# Reading an antibody interface on an SRCR domain-containing protein

The binder covered a surface made mostly of β-strands and the loops between them, where isoleucines and aromatic rings lay among polar, acidic and basic side chains. The target was an SRCR domain-containing protein from Bacteroidota, possibly just one domain of it, and the binder was an antibody Fv. All structures and outcomes here were computed, not measured, and real binding may differ.

Target sequence: MLLKLFIMISILSKPFINSCEVNQDSCILIVHFKSKKCGFINIYREQIIFQFSCGWNNIGKGALNIGEVSFNYENGQLLIYKISNHKKILALKCDENVYRIAFDFISGTK

Starting Fv: VH: QVQLQESGPGLVKPSQTLSLTCSFSGFSLSTYNMGIGWIRQPSGKGLEWLAHISWNDKKYYNPSLKSRLTISKDTSKNQVSLKITSVTAADTAVYFCARLNVFVQFFDSWGQGTLVTVSS VL: DIQMTQSTSSLSASVGDRVTITCRASQSIGTDLNWYQQKPGKAVKLLIYWASTLFSGVPSRFSGSGSGTDYTLTISSLQQEDFATYFCQQGYSSVFTFGQGTKLEIK

In silico complex, binder last:
């Protein structure tokens, strides 16, 4: 029963996100590790729900209210910070085009 | 908008097969982590889960009813079907379909339900 | 087969009251417990998942607690629109079960 709400991501051999599936009320980022799907980040209009188990050190489960976090893309990574204390909540390798799809969904831009 | 709508026969005679269809919009059942479940509610009673099917065609059935239930999907039509064989008065209920978050295992969007009465 | 029991079938309260609804699992289900609200003529709504996580768009007066076998849904200050039937559901196994429901009646 090991739950790491804040993912400590090693730069080497990391999970990554290379696809997003968009519905009218949600965007689903699919998390991969070593070419296998191992979890998701489910972005609703007001809430993000994530759950992934991508090896021993890449386990995460939690929920974030969209108004309480900010999104950024730096150095090939999707970054999610808590606004109130600027703590990094999630940092996952992500294709830039997939990040842009997710960001546009969150901002209400198609 | 995400919407689900049940359709069914309204009235079914005992021993016949009850066929229900869930038509949905605003999402695709080909989407990762998506599923559709069927839940019923007899008048004045609680909710009873019947079956669900997920994007990857994995199926689960209520064990007490499993021999009588068949769930299937048509992803291209955004439809999920449920069949219940050999119905009796005990199968009279409002039948709901609902979208399932398969990994978290909750139902986050429900149809309004359709009443099915089993009567001669 | 995991049975979910809501021992109180109906509960009366006044606007402004703090209300607690309970649910018990026949075996440990950890935090894999969901709460739903059903109002006459309306679609069923998800309120809480993972025992205590409030679903998107649900008012903050709703809260959930519990782990293992015993769970509660709390409404901190009851509103007129909270008249409804409340169901728990285990999401631990892929064979789901609901509690019998608790009807909340407003005096």
């Amino acid at each position: 029963m090991l739950l790491k709400l804040f993912i400590m991501i090693s730069i080497l051999s990391k999970p990554f996100i290379n696809s997003c599936e968009v519905n009218q009320d949600s965007c689903i980022l699919i998390v991969h590790f070593k070419s296998k799907k191992c979890g998701f980040i489910n972005i609703y209009r007001e809430q993000i729900i994530f759950q992934f188990s991508c090896g021993w050190n890449n386990i995460g489960k939690g929920a974030l209210n969209i108004g309480e976090v900010s999104f950024n893309y730096e150095n090939g990574q999707l970054l999610i910070y808590k606004i109130s204390n600027h703590k990094k909540i999630l940092a996952l390798k992500c294709d830039e085009n997939v990040y842009r799809i997710a960001f546009d969904f969150i901002s209400g831009t198609k | 908008q995400v919407q689900l709508q049940e359709s069914g026969p309204g009235l079914v005679k005992p021993s016949q097969t009850l066929s229900l269809t869930c038509s949905f919009s605003g999402f695709s059942l080909s989407t990762y982590n998506m599923g559709i479940g069927w839940i019923r509610q007899p008048s004045g009673k609680g909710l009873e889960w019947l079956a669900h099917i997920s994007w990857n065609d994995k199926k689960y059935y209520n064990p007490s009813l499993k021999s009588r239930l068949t769930i299937s999907k048509d992803t291209s039509k955004n439809q999920v079907s449920l069949k219940i064989t050999s119905v009796t008065a005990a199968d009279t209920a409002v039948y709901f379909c609902a979208r399932l978050n398969v990994f978290v295992q909750f139902f986050d969007s429900w149809g309004q339900g359709t009443l099915v009465t089993v009567s001669s | 087969d995991i049975q979910m029991t809501q021992s109180t079938s109906s509960l009366s309260a006044s606007v402004g009251d703090r209300v607690t609804i309970t649910c018990r699992a026949s075996q440990s289900i950890g935090t894999d417990l969901n709460w739903y609200q059903q109002k006459p003529g309306k679609a069923v709504k998800l309120l809480i998942y993972w025992a205590s996580t409030l679903f998107s768009g649900v008012p903050s007066r709703f809260s959930g607690s519990g782990s293992g076998t015993d769970y509660t849904l709390t409404i901190s200050s009851l509103q007129q629109e909270d008249f409804a039937t409340y169901f728990c559901q285990q999401g631990y196994s892929s064979v789901f079960t609901f509690g019998q429901g608790t009807k909340l009646e407003i005096k």

The prefixes H: and L: mark the antibody's heavy and light chains, and residues without a prefix belong to the target. Numbering is sequential along each chain, not by an antibody scheme.

At the start, the binding loop CDR-H1 lay against E21, N23, K37 and a hydrophobic patch formed by I28, I30 and F40. CDR-H3 reached D25, F40, Y44 and I49, while the light chain met E46, Q47, I49, K61 and G62. Each round tested one mutation against the reference, meaning the best design up to that point.

## Round 1: H:Y32E

H:Y32E was predicted to bind better and became the reference. The CDR-H1 tyrosine had rested against I30, K37 and F40. Glutamate kept the I30 contact and a backbone hydrogen bond to E21, and formed a salt bridge with K37. Nearby, H:N33 gained a hydrogen bond to N42, and it and H:F103 reached I28. These gains probably outweighed placing a negative charge near E21 and losing the backbone bond from L:G57 to E46.

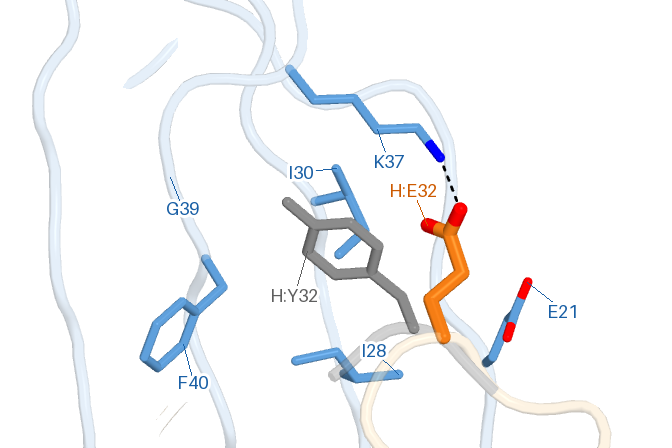
H:Y32E, with the old side chain in gray, the new one in orange, and target residues including E21, I30, K37 and F40 in blue. Each close-up shows one of several predicted models, with close polar atoms joined by dashes; the text follows the consensus of the predictions, so the two can differ.

## Round 2: L:T53F

With L:T53F, the modelled interface was about as good as before, so the reference stood. Threonine in CDR-L2 had only grazed Q47 and A63, whereas phenylalanine lay against G62 and A63. L:D32 gained a salt bridge with K61 and L:W50 reached F40, but H:T31 lost its hydrogen bond to N23 and H:E32 left I30. Gains and losses may have cancelled.

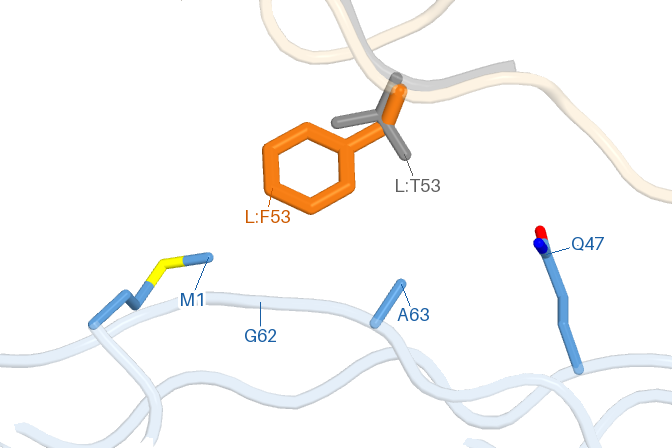
L:T53F beside target residues Q47, G62 and A63.

## Round 3: H:T31L

The H:T31L variant was predicted to bind more weakly and was dropped. In CDR-H1, threonine had touched E21 and I28 and hydrogen-bonded to N23. Leucine lay along E21, V22 and N23 but had no hydroxyl to offer, and its extra bulk apparently did not compensate.

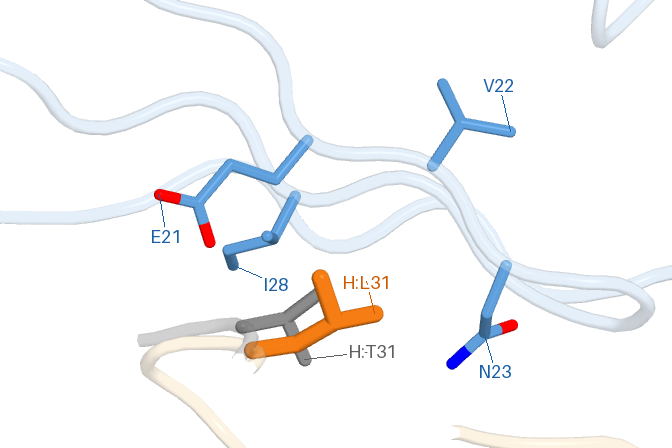
H:T31L with target residues E21, V22, N23 and I28.

## Round 4: H:D108N

The modelled interface deteriorated sharply with H:D108N, which was discarded. The CDR-H3 aspartate had hydrogen-bonded to Y44. The variant could not be placed reliably on the target, leaving its contacts unknown. Because asparagine is similar in shape but neutral, the result suggested that the charged carboxylate mattered.

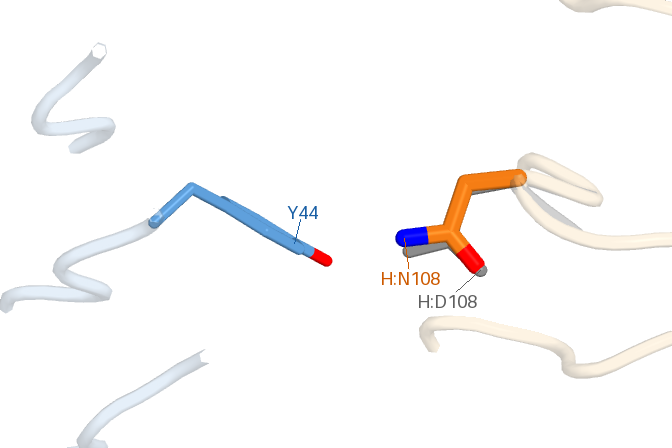
H:D108N laid onto the reference pose near target residue Y44.

## Round 5: H:N33Y

H:N33Y was predicted to bind worse, so asparagine stayed. This CDR-H1 residue had touched I28 and hydrogen-bonded to N42, whereas tyrosine leaned on I30 and F40. Although H:E32 gained some packing, H:N101 lost its hydrogen bonds to N42 and Y44, and H:F103 exchanged I28 for G39. The large ring seemed to disturb the polar network around N42.

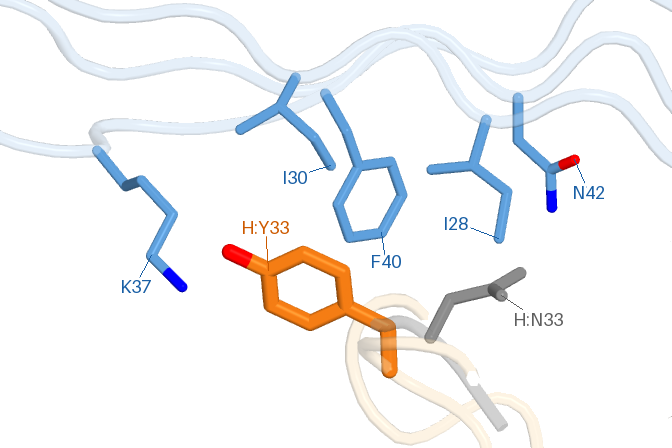
H:N33Y among target residues I28, I30, F40 and N42.

## Round 6: H:T31R

Carrying H:T31R, the Fv was predicted to bind far more weakly, and the reference was retained. Arginine kept the E21 contact but lost I28 and the hydrogen bond to N23, while L:F55 gained contact with Y44. No salt bridge formed with E21, so the nearby opposite charge was apparently of little use to so long a side chain.

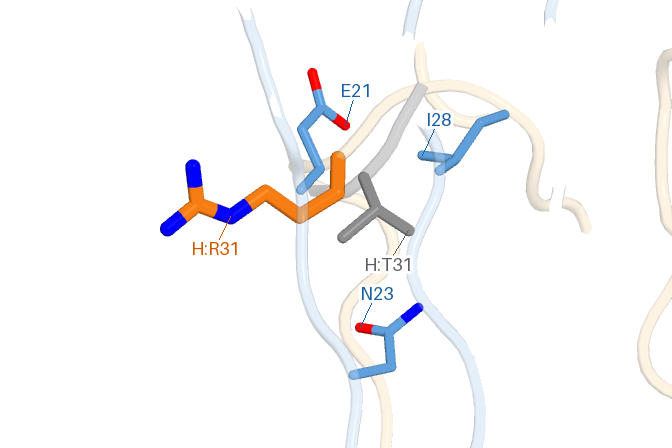
H:T31R next to target residues E21, N23 and I28.

## Round 7: H:N101L

H:N101L made the modelled interface deteriorate and was not kept. Asparagine in CDR-H3 had hydrogen-bonded to N42 and Y44, while leucine merely rested on Y44. The bond from H:N33 to N42 also disappeared, as did the packing of H:V2 against D25 and H:F106 against I49. H:D108 gained packing with Y44 but sat near the like-charged D25, as H:R99 did near R45. The amide had probably helped to align its neighbours.

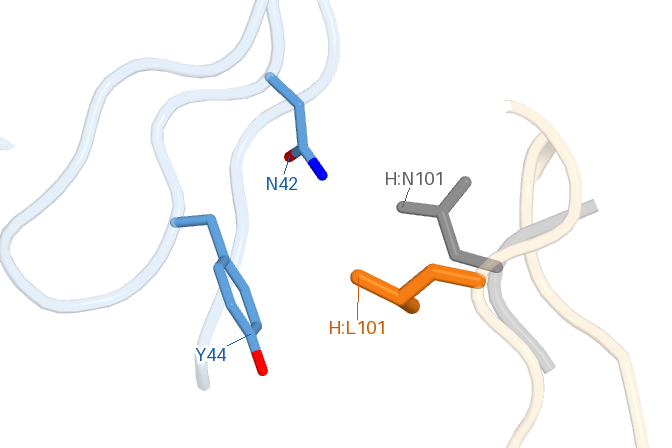
H:N101L with target residues N42 and Y44.

## Round 8: H:Q105G

The Fv with H:Q105G was predicted to bind worse and was set aside. Neither residue made a lasting contact with the target, and elsewhere H:E32 gained packing with K37 and L:F55 with Y44, so the contacts did not explain the result. Glycine may have made CDR-H3 too flexible.

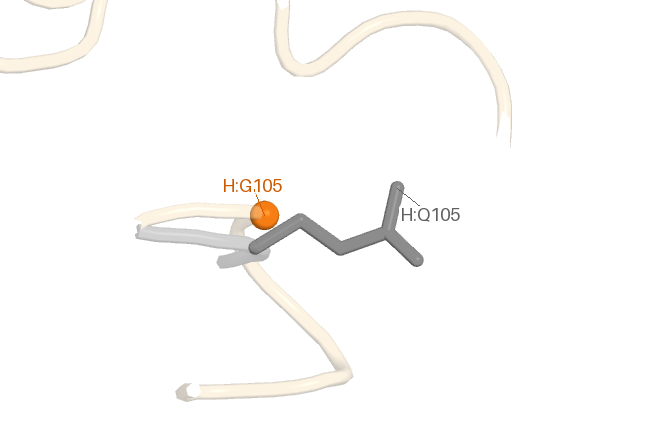
H:Q105G, with no target residue near enough to draw.

## Round 9: H:F103D

H:F103D was predicted to bind more weakly and was rejected. The CDR-H3 phenylalanine had covered I28, I30 and F40. Aspartate kept F40 and formed a salt bridge with K37, which apparently did not repay the lost hydrophobic cover, perhaps because K37 already had a partner in H:E32.

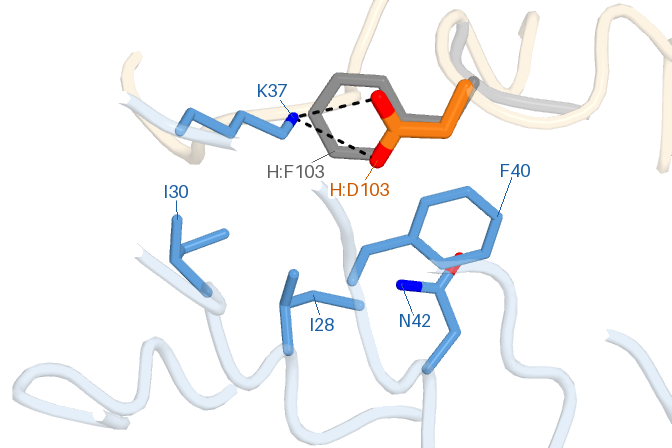
H:F103D facing target residues I28, I30, K37 and F40.

## Round 10: L:S56R

After L:S56R, the modelled interface deteriorated greatly, and serine was retained. This small CDR-L2 residue had hydrogen-bonded to E46. Arginine might have paired with that glutamate, but no dependable binding arrangement emerged. Crowding or repulsion from R45 were possible causes.

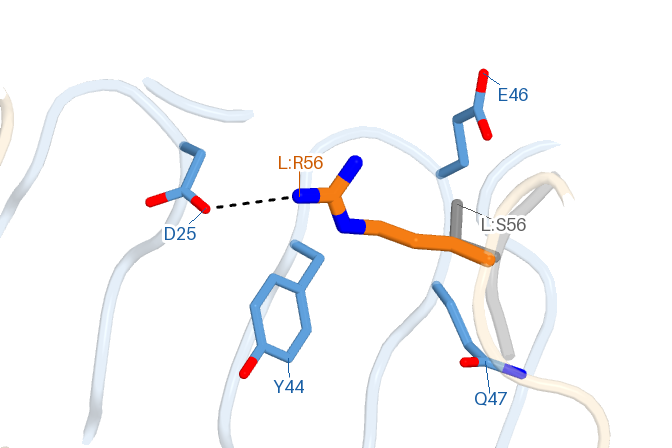
L:S56R near target residues D25, Y44, E46 and Q47.

## Round 11: L:F55L

L:F55L was predicted to bind far worse and went no further. The CDR-L2 phenylalanine had only brushed Q47, yet the leucine variant's position on the target was uncertain. So slight a contact could not explain this, and the ring may instead have supported the antibody's own structure.

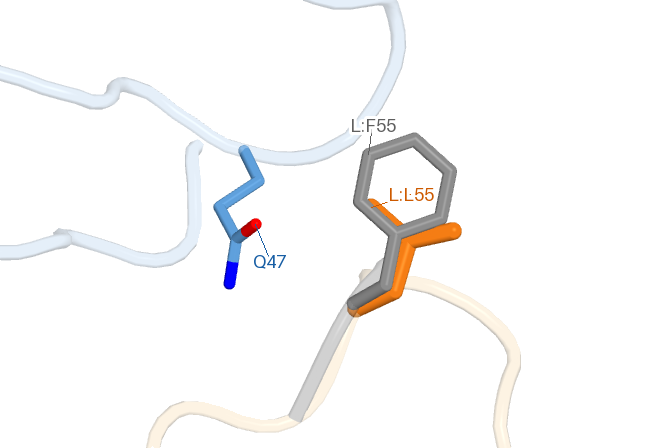
L:F55L superimposed on the reference pose beside target residue Q47.

## Round 12: H:F103L

With H:F103L, the design was predicted to bind much more weakly, leaving the reference unchanged. Phenylalanine had spanned I28, I30 and F40, and the variant gave no trustworthy complex to compare. In this reference, a smaller hydrophobic side chain seemed insufficient, although the contacts did not explain why aspartate had cost less.

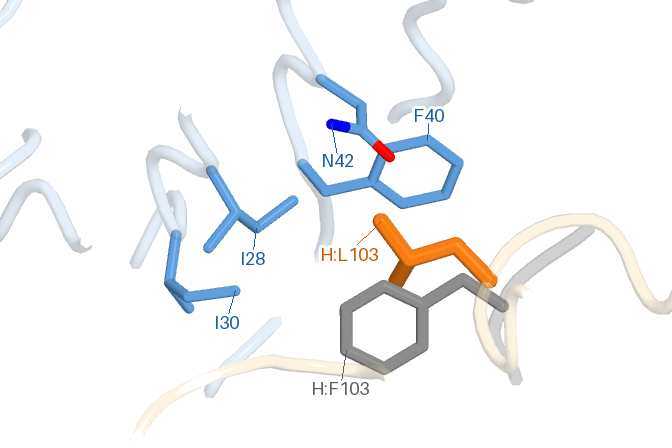
H:F103L laid onto the reference pose with target residues I28, I30, F40 and N42.

## Round 13: H:N101D

The modelled interface deteriorated severely with H:N101D, which was dropped. Asparagine had bonded to N42 and Y44, whereas the variant found no reliable placement. An amide can both donate and accept hydrogen bonds. Neither an aspartate nor a leucine side chain normally donates one, which may explain why both fared poorly.

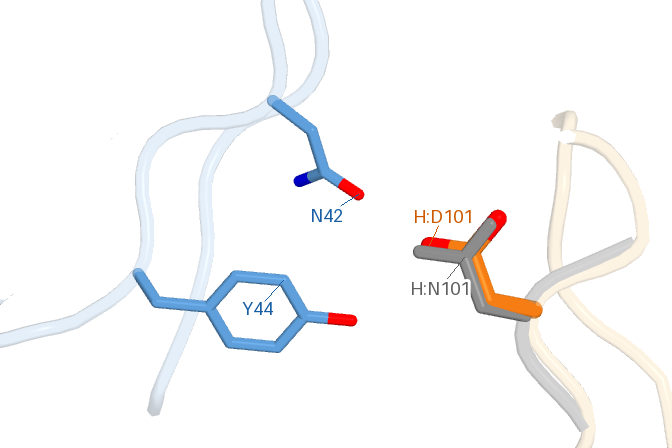
H:N101D overlaid on the reference pose by target residues N42 and Y44.

## Round 14: L:G30D

L:G30D was predicted to bind more tightly and joined H:Y32E in the reference. The CDR-L1 glycine had made no persistent contact, but aspartate formed a backbone hydrogen bond to K61, and its charge plausibly suited that lysine. Across the interface, H:E32 settled against E21, H:M34 met N23 and H:N33 bonded to S26. Meanwhile H:V2 left D25, H:F27 left N23 and H:N101 lost its hydrogen bond to Y44. Some of the benefit may have come from this wider adjustment.

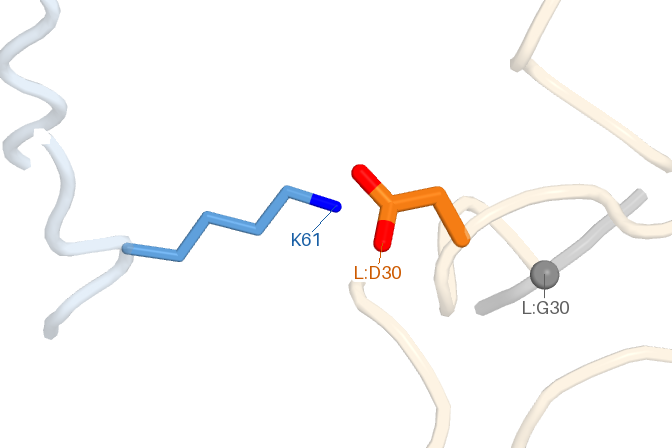
L:G30D beside target residue K61.

## Round 15: L:D32Y

The L:D32Y variant was predicted to bind far worse than the new reference and was discarded. In CDR-L1, a salt bridge with K61 gave way to simple packing. H:Q1 and H:G26 bonded to Q24 and H:V2 touched D25, but H:T31 and H:E32 lost packing against N23 and E21 respectively, and H:N33 lost its bond to S26. Charge pairing at K61 appeared to help position the whole Fv.

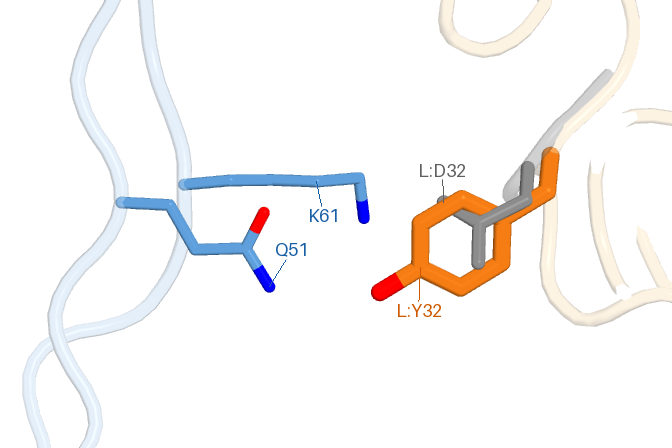
L:D32Y with target residues Q51 and K61.

## Round 16: H:T31S

H:T31S was predicted to bind more weakly, so threonine remained. Serine preserved the hydrogen bond to N23 but not the packing against E21 and N23, and L:W50 lost contact with F50. Together with leucine and arginine, this suggested that the site favored both threonine's hydroxyl and its methyl group.

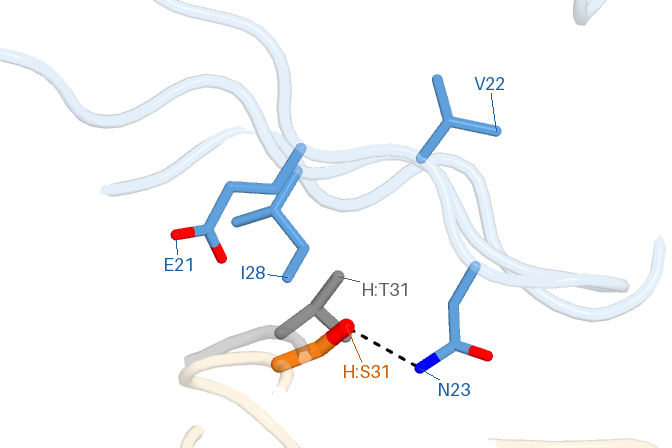
H:T31S alongside target residues E21, V22, N23 and I28.

## Round 17: H:F106V

H:F106V caused the modelled interface to deteriorate steeply and was not carried forward. The CDR-H3 ring had lain against Y44 and I49. The valine variant could not be positioned with any certainty, perhaps because its short side chain could not span those residues.

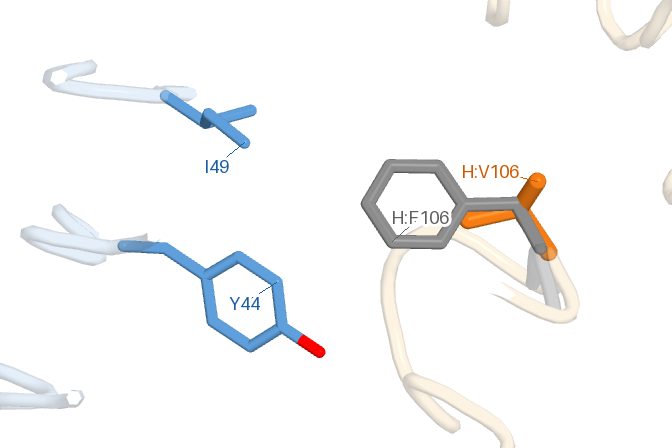
H:F106V placed on the reference pose with target residues Y44 and I49.

## Round 18: H:F103L

Tried again, now alongside L:G30D, H:F103L was predicted to bind about as well as the reference, which kept its phenylalanine. Leucine held I28 and F40 but lost I30. The contrast with round 12 suggested that a better hold near K61 made the smaller side chain tolerable, so a mutation's cost could depend on a residue in the other chain.

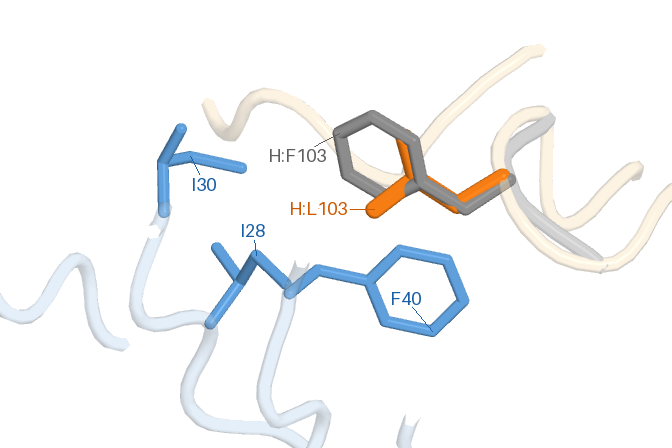
H:F103L against target residues I28, I30 and F40.

## The final design

The best design came from round 14 and carried H:Y32E and L:G30D. It was predicted to bind far better than the starting Fv, and its interface was modelled with confidence.

Final Fv: VH: QVQLQESGPGLVKPSQTLSLTCSFSGFSLSTENMGIGWIRQPSGKGLEWLAHISWNDKKYYNPSLKSRLTISKDTSKNQVSLKITSVTAADTAVYFCARLNVFVQFFDSWGQGTLVTVSS VL: DIQMTQSTSSLSASVGDRVTITCRASQSIDTDLNWYQQKPGKAVKLLIYWASTLFSGVPSRFSGSGSGTDYTLTISSLQQEDFATYFCQQGYSSVFTFGQGTKLEIK

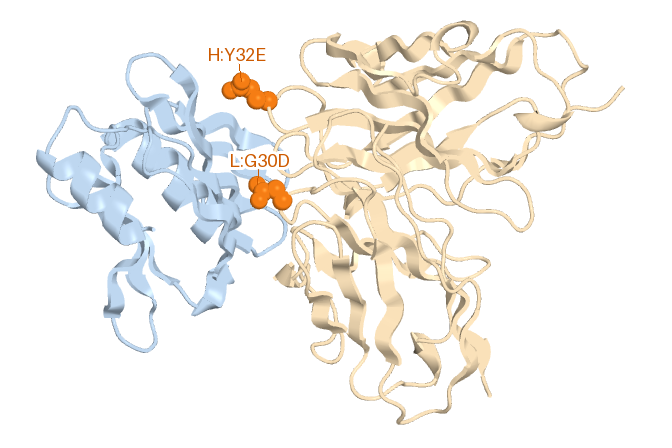
The whole final complex, with the target in pale blue, the binder in pale orange and the side chains changed by H:Y32E and L:G30D as orange spheres.

## What this target wants from a binder

The predictions favored acidic residues near the target's lysines: H:E32 at K37, and L:D30 and L:D32 at K61. They also favored aspartate at H:108, which in the final complex bonded to Y44 and paired with R45.

Hydrophobic cover came from H:F103 over I28, I30 and F40, and from H:F106 over Y44 and I49. Phenylalanine was the safest choice at both, with leucine tolerated at H:103 only alongside L:D30. L:W50 also packed broadly and H:R99 paired with D25, though neither was tested. At polar sites, the models preferred compact hydrogen-bonding partners: threonine at H:31 for N23, and asparagines at H:33 and H:101 for N42.

The predictions argued against enlarging those polar residues, removing the charge of H:D108 or L:D32, or introducing arginine at H:31 or L:56 merely because a glutamate lay nearby. They also favored keeping L:F55 and H:Q105, whose replacement was costly even though they had made little or no target contact when tested.